The surface our binder covers is made mostly of beta strands, on a bacterial ACT domain-containing protein. A phenylalanine, a methionine and a valine offer nonpolar surface there, with charged and polar side chains on the neighboring strands and loops.

Here is the target: MEIAKQLAVFLDNRPGALARVCEAFSEAGINIHALSTSDTVDHSVVRMVVDNTQSAIWLLEENGAMVVEDEVLLIDNTNKPGELAKLARALGKAGINIEYLYCATAPKSRKGLLVLRVDDAAKALEALKSV

And here is our starting minibinder, 83 residues long: SRSGLSDAEVLEIMKQLADEVNEPNISAEAKENRLAEIVFYLENEASLEVKKEFLAYIEERGADPDLESYVKRVVAAQEAEQQ

A model of the two together, with the target as the first chain:
């Protein structure tokens, strides 16, 4: 597990906005390791972890997007019952608030990536090393 | 404007949102939602004059550096289009 950069990208909540971002990344050879969206009626926030943060920022800004970098925890996790509950319990015992999280694991895969946004990433990293 | 708000009303809404972004205990999700609202007003409601006044406001208060950088780029691009 490690502390990494997440990009928060602010898009209009219009059809095709995300697709255009993903197509631009594909053409530039930027891989998206994880992605999550959060929508309101008028707005969309796309959170992503990518393999080349600086190129991604430059591409997004060149296309007029607002981009915010934040720190997140990346956790390689197994797709087993109770793994997420164990992590959440350890963070709760350490008094660490989870702002949000997202993950993707194929139903039959043993491997997944968990992305955690917490109020104190360094403290969370330390707490989870003892689990 | 699309909402019918005056320049003064748009500017006051954006200032309030920026102040909320700067609140010391704001959650990451709440901060992102406020930033998304600011971007909405910048793109859809604010005149160039409102954008410039908003930029001056956030520069004085020491806003989020990513927001400040974004607003600077928006103002510069729109000024270039008007030449």

Every structure and every shift in binding we discuss is computed, with nothing measured.

The binder meets the target with its second and fourth helices. On helix 2, L35 lies against the target's F10 and M66, while E32 forms salt bridges with the target's R47 and R117. On helix 4, Y70 rests on the target's A65 and M66, and R73 pairs with the target's E61. Each round edits the best binder so far, which we call the baseline.

In round 1 we evaluate S to G at position 27. This binder is predicted to bind more strongly than the baseline. Serine and glycine alike only graze the target's E99, so contacts don't explain the gain. Glycine may let this loop turn more comfortably into helix 2. We keep the edit.

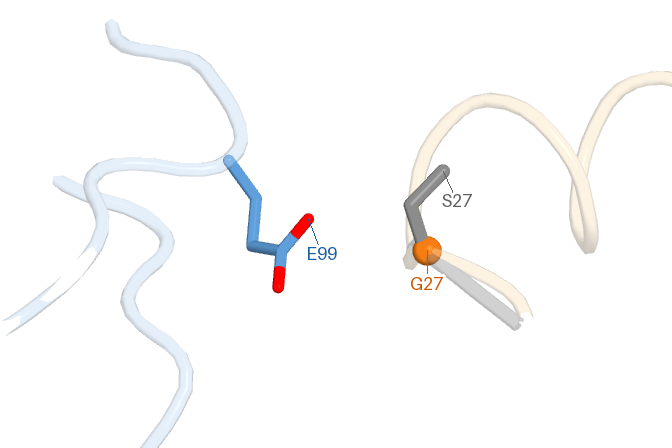
S to G at position 27 beside the target's E99, with the old side chain gray, the new one orange and target residues blue. In every panel, a dashed line is a polar contact in that particular model; the discussion ignores those that don't recur across predictions.

In round 2, L to M at position 35 with Y to L at position 70 is likely a large setback. The methionine still touches the target's F10 but leaves M66. The new leucine keeps the target's M66 but gives up A65, and the binder's L67 also comes away from M66. Thinner packing over this nonpolar patch is a plausible cause, though we can't divide the blame. The baseline stands.

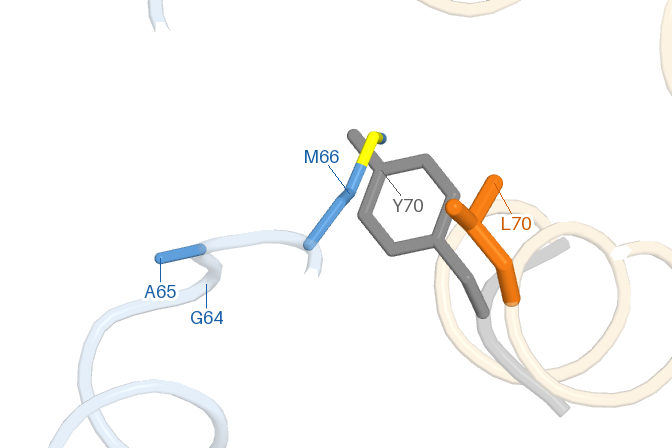
Y to L at position 70, with the target's G64, A65 and M66.

Round 3 brings M to I at position 14 and E to N at position 43. The predicted outcome is a gain of affinity. Position 14, on helix 1, makes no steady target contact either way. The binder's E43 holds a negative charge near the target's D12, whereas neutral asparagine just brushes it. Relief of repulsion is the natural reading, although the edits aren't tested apart. Both go forward.

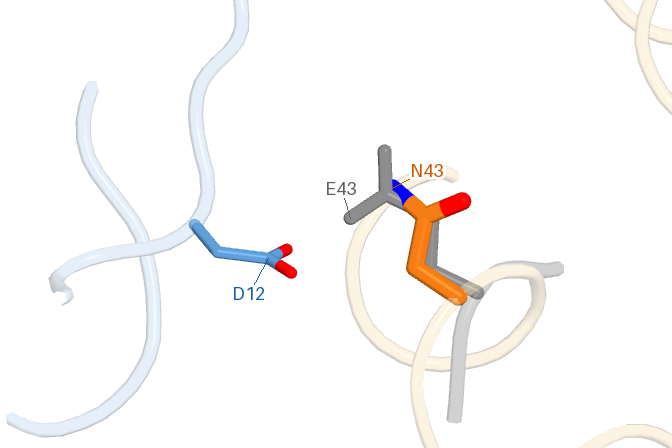
E to N at position 43, next to the target's D12.

In round 4 we examine L to F at position 35 with F to N at position 40. Modelled binding is enhanced. Like leucine, the new phenylalanine covers the target's F10 and M66, and it also reaches V68. At position 40, a ring lying against the target's D42 gives way to an amide that hydrogen bonds to that residue's backbone. The binder's E29 also settles against the target's Y100. Fuller nonpolar packing and a better polar match could each contribute, and both edits join the baseline.

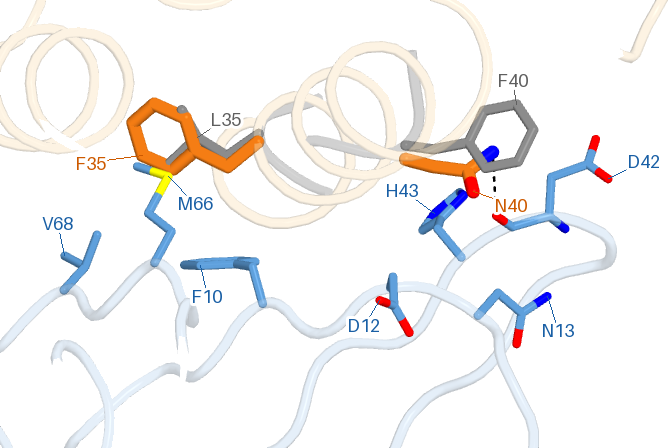
L to F at position 35 and F to N at position 40, with the target's F10, D42, M66 and V68.

As a result of round 5's edits, V to T at position 10 and Q to E at position 82, predicted affinity is essentially neither gained nor lost. These sites, on helices 1 and 4, have no lasting target contact before or after. The binder's N40 picks up packing on the target's D42, to no evident benefit. We keep neither edit.

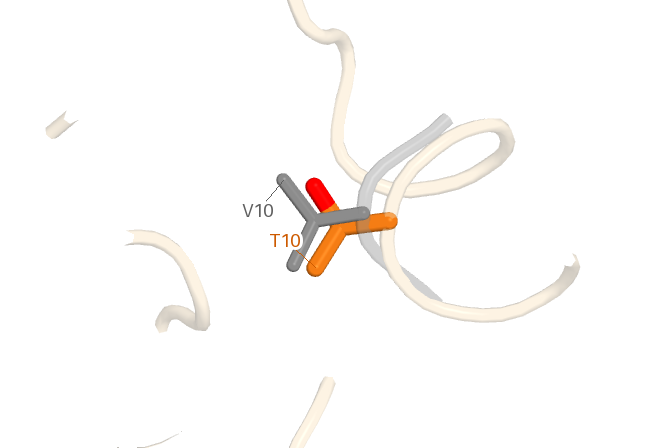
V to T at position 10, with no target residue near enough to draw.

In round 6 we evaluate E to M at position 32 with R to I at position 73. This binder is predicted to bind far more weakly. In the baseline, E32 bridges to the target's R47 and R117, hydrogen bonds to Y100, and lies against A8, F10 and Y100. The binder's R73 pairs with the target's E61 and hydrogen bonds to the backbone of A65. Nonpolar replacements cannot supply those polar bonds, which probably matters, but the variant can't be placed reliably on the target, so its contacts are unknown. We discard it.

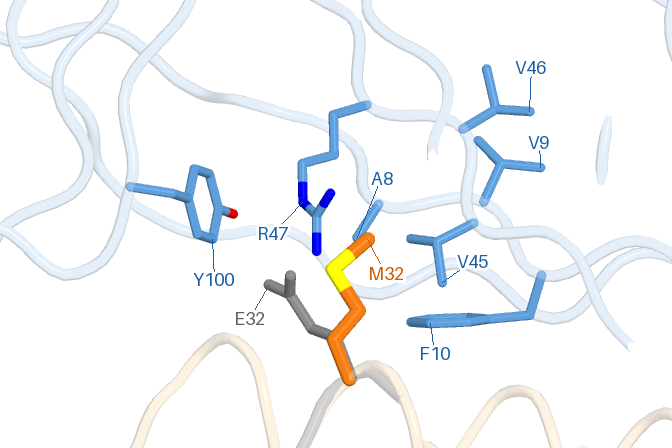
E to M at position 32, overlaid on the baseline pose near the target's F10, R47 and Y100.

In round 7, E to P at position 32 with R to Q at position 73 is likely a major setback. Again there is no trustworthy placement to inspect. The charges behind the baseline's salt bridges at these sites are gone, and proline, lacking a backbone amide hydrogen, may also disturb helix 2. The baseline stays.

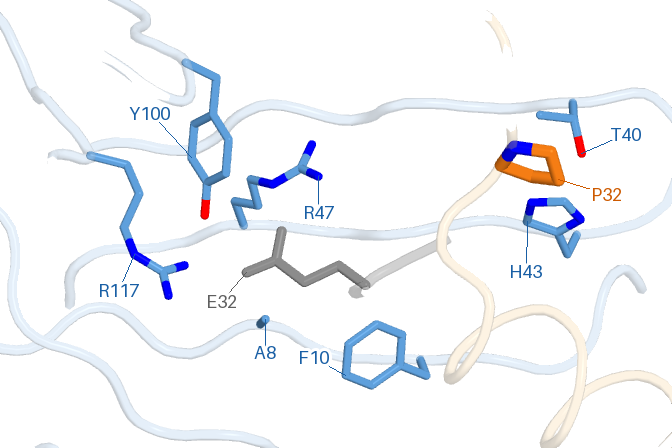
E to P at position 32, overlaid on the baseline pose near the target's R47, Y100 and R117.

Round 8 brings N to S at position 25 and Q to E at position 82. The prediction is about no change in affinity. Neither the loop site nor the end of helix 4 engages the target steadily, with old or new side chains. We leave both edits behind.

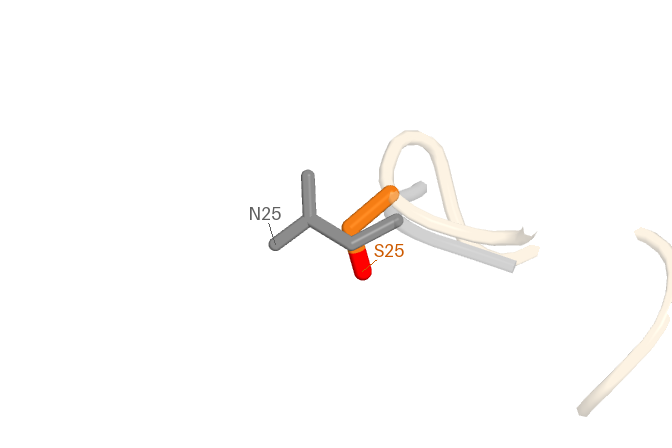
N to S at position 25, with no target residue in drawing range.

In round 9 we examine R to Y at position 73 on its own. Computed binding is diminished. Tyrosine leans on the target's G64, giving up the salt bridge and packing with E61 and the hydrogen bond to the backbone of A65. Because this edit comes alone, we can reasonably infer that a long, positive hydrogen bond donor suits this spot better than a ring. Arginine stays.

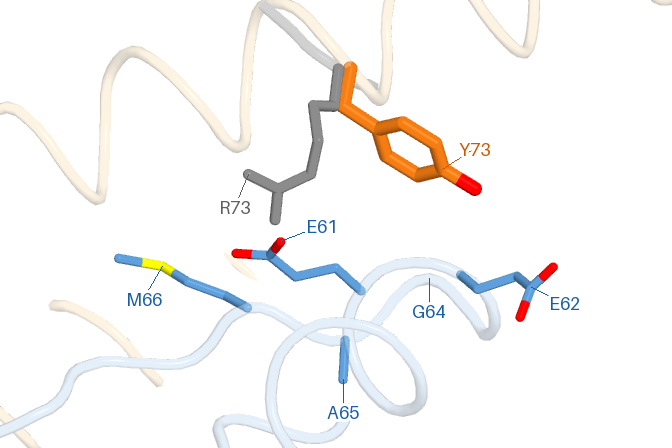
R to Y at position 73, with the target's E61, G64 and A65.

As a result of N to S at position 25 and A to R at position 56, in round 10, expected affinity stays about level. Position 56 is on helix 3 and, like position 25, holds no steady contact with the target, even with arginine's reach. Neither edit is kept.

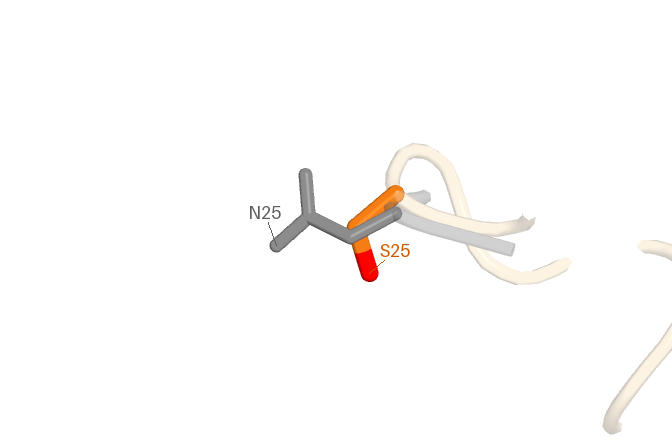
N to S at position 25, with no target residue close enough to show.

In round 11 we evaluate F to L at position 54 with Y to F at position 70. This binder is predicted to bind more weakly than the baseline. Without its hydroxyl, the ring at 70 still covers the target's A65 and M66, but the binder's L67 loses M66, and its E29 swaps the target's Y100 for a salt bridge with R47. Position 54, on helix 3, stays off the interface, although a smaller side chain could alter how the helices sit together. Either edit might be responsible, and we drop both.

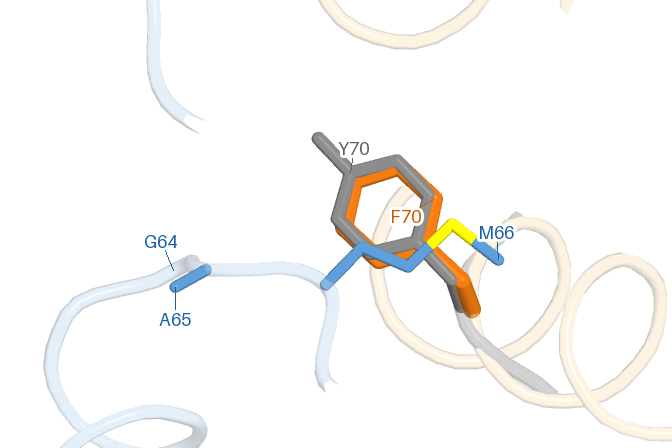
Y to F at position 70, with the target's G64, A65 and M66.

In round 12, E to Q at position 32 with R to K at position 73 is likely a severe setback. Glutamine hydrogen bonds to the target's R47, D70 and Y100 and removes a like charge near D70, but it forfeits the salt bridges to R47 and R117 and the packing on Y100. Lysine still pairs with the target's E61, yet loses the packing there and the bond to A65's backbone. Perhaps neutral hydrogen bonds can't replace the charge, perhaps lysine can't replace arginine, or perhaps both. The baseline holds.

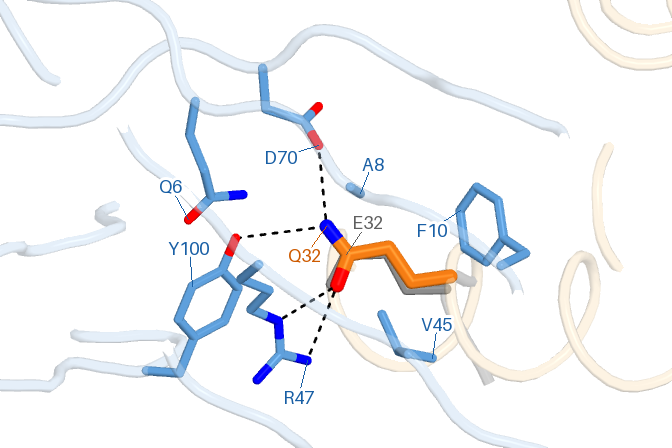
E to Q at position 32, with the target's R47, D70 and Y100.

Round 13 brings N to F at position 33 and F to L at position 35. The predicted outcome is a large loss of affinity. On helix 2, N33 only skims the target's H43 and V45, while its bulky replacement rests on T40. Leucine at 35 lets go of the target's V68, and the binder's E32 stops packing against the target's Y100. Earlier baselines carry that same leucine, so the new ring at 33 may share the blame. We take neither.

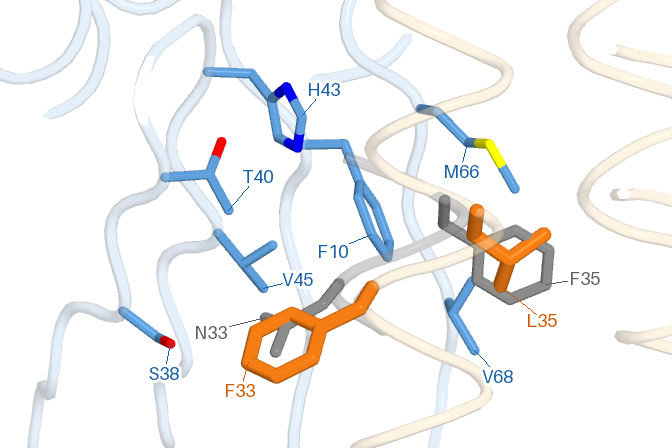
N to F at position 33 and F to L at position 35, with the target's F10, T40, M66 and V68.

In round 14 we examine F to M at position 35 with E to Y at position 37. Modelled binding is greatly diminished. Here methionine reaches the target's F10, M66 and V68, just as phenylalanine does, and tyrosine keeps glutamate's contact with the target's H43, so these contacts don't explain the loss. Nearby, however, the binder's E32 shifts toward the target's V45 and loses its hydrogen bond and packing with Y100, suggesting that helix 2 sits differently. We set the pair aside.

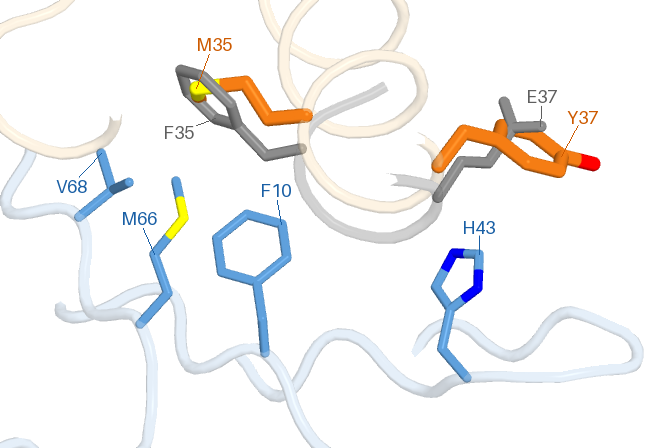
F to M at position 35 and E to Y at position 37, with the target's F10, H43, M66 and V68.

As a result of round 15's edits, A to Y at position 28 and N to I at position 40, predicted affinity is lost. Alanine, early in helix 2, fits against the target's E99 and R117; tyrosine stays with E99 but trades R117 for Y100. The binder's E29 and E32 lose their hold on that same Y100, possibly crowded out. Isoleucine touches the target's N13 and H43, but its side chain cannot make asparagine's hydrogen bond to the backbone of D42. Both edits are dropped.

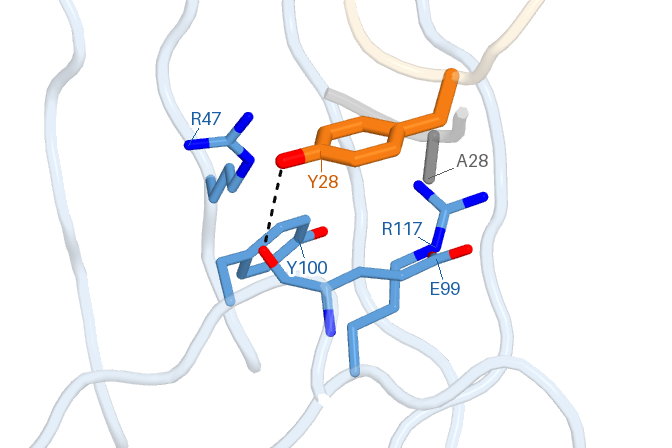
A to Y at position 28, with the target's E99, Y100 and R117.

In round 16 we evaluate E to D at position 32 with E to K at position 37. This binder is predicted to bind about as strongly as the baseline. The shorter aspartate keeps the target's F10 and the salt bridge to R47, while losing A8, Y100 and R117. Lysine lies on the target's H43 as glutamate does. This hints that pairing with R47 is the essential job at 32, unless the lysine is offsetting a loss. The baseline is unchanged.

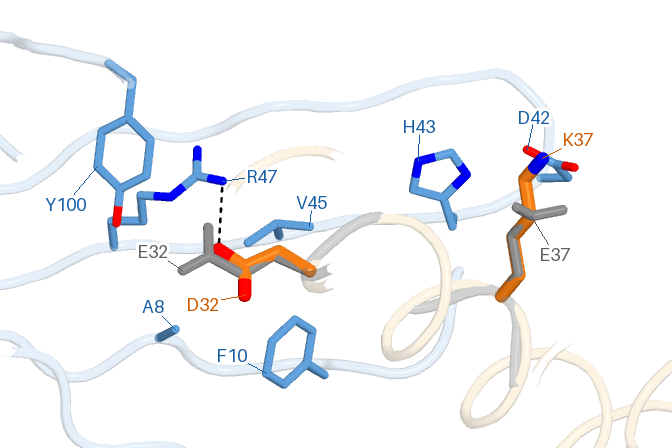
E to D at position 32 and E to K at position 37, with the target's F10, H43, R47 and Y100.

In round 17, E to D at position 29 is likely a wash. This helix 2 residue exchanges packing on the target's Y100 for a salt bridge with R47. That arginine already has the binder's E32 as a partner, so another acid may add little. We stay with glutamate.

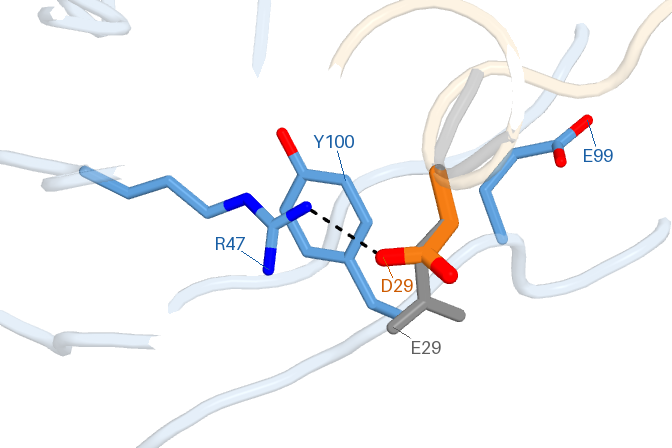
E to D at position 29, with the target's R47, E99 and Y100.

Round 18 brings F to V at position 35 and N to H at position 43. The prediction is a loss of affinity. Valine touches the target's F10 and M66 but falls short of V68, and the binder's E29 leaves the target's Y100. Histidine sits against the target's D12, as asparagine now does. The smaller side chain at 35 seems the likelier cause, though it isn't isolated. Neither edit goes forward.

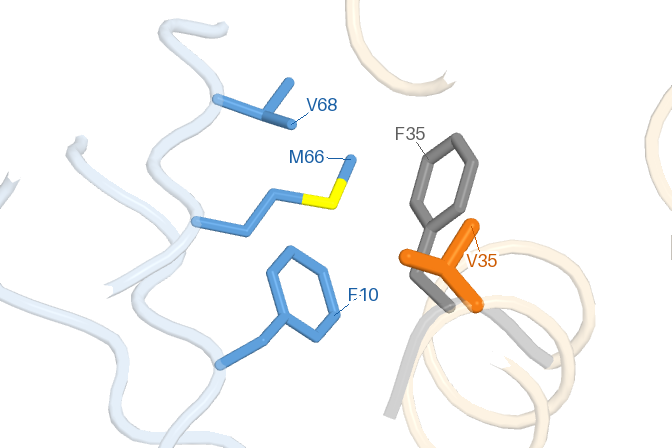
F to V at position 35, with the target's F10, M66 and V68.

In round 19 we examine A to Q at position 36 with V to T at position 39. Computed binding is sharply diminished. On the baseline's helix 2, A36 nestles against the target's F10 and H43, and V39 against the target's F10 and M66. The variant finds no dependable position on the target, so we can only infer that glutamine is too bulky, or threonine too polar, for this patch. We reject the pair.

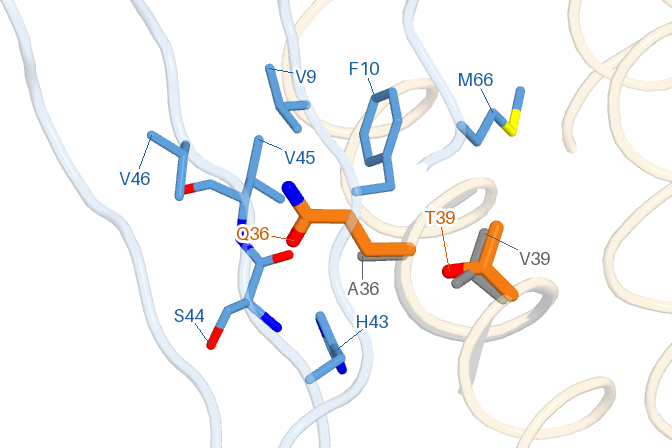
A to Q at position 36 and V to T at position 39, overlaid on the baseline pose near the target's F10, H43 and M66.

Our best design is therefore the one from round 4, predicted to bind far better than the start. It carries M to I at position 14, S to G at position 27, L to F at position 35, F to N at position 40 and E to N at position 43.

Here is its sequence: SRSGLSDAEVLEIIKQLADEVNEPNIGAEAKENRFAEIVNYLNNEASLEVKKEFLAYIEERGADPDLESYVKRVVAAQEAEQQ

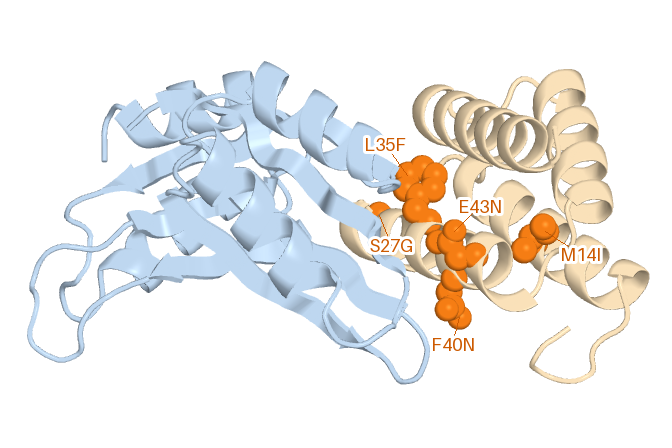
The whole final complex, with the target pale blue, the binder pale orange and side chains that differ from the start as orange spheres.

So what does this target want? The predictions favor a nonpolar center over its F10, M66 and V68: on the binder, phenylalanine at 35, small alanine at 36 and valine at 39, supported by L67 and Y70. Around that center they favor matched charges, with an acid at 32 facing the target's R47 and arginine at 73 facing its E61. Toward the target's D42 and D12, they favor neutral amides at 40 and 43, and in the loop before helix 2, glycine at 27.

Much of this rests on paired edits, so individual contributions remain uncertain. With that caution, the predictions argue against removing the charge at 32 or the arginine at 73, shrinking the ring at 35, adding bulk at 28, 33 or 36, making the center polar, or placing an acid beside the target's D12.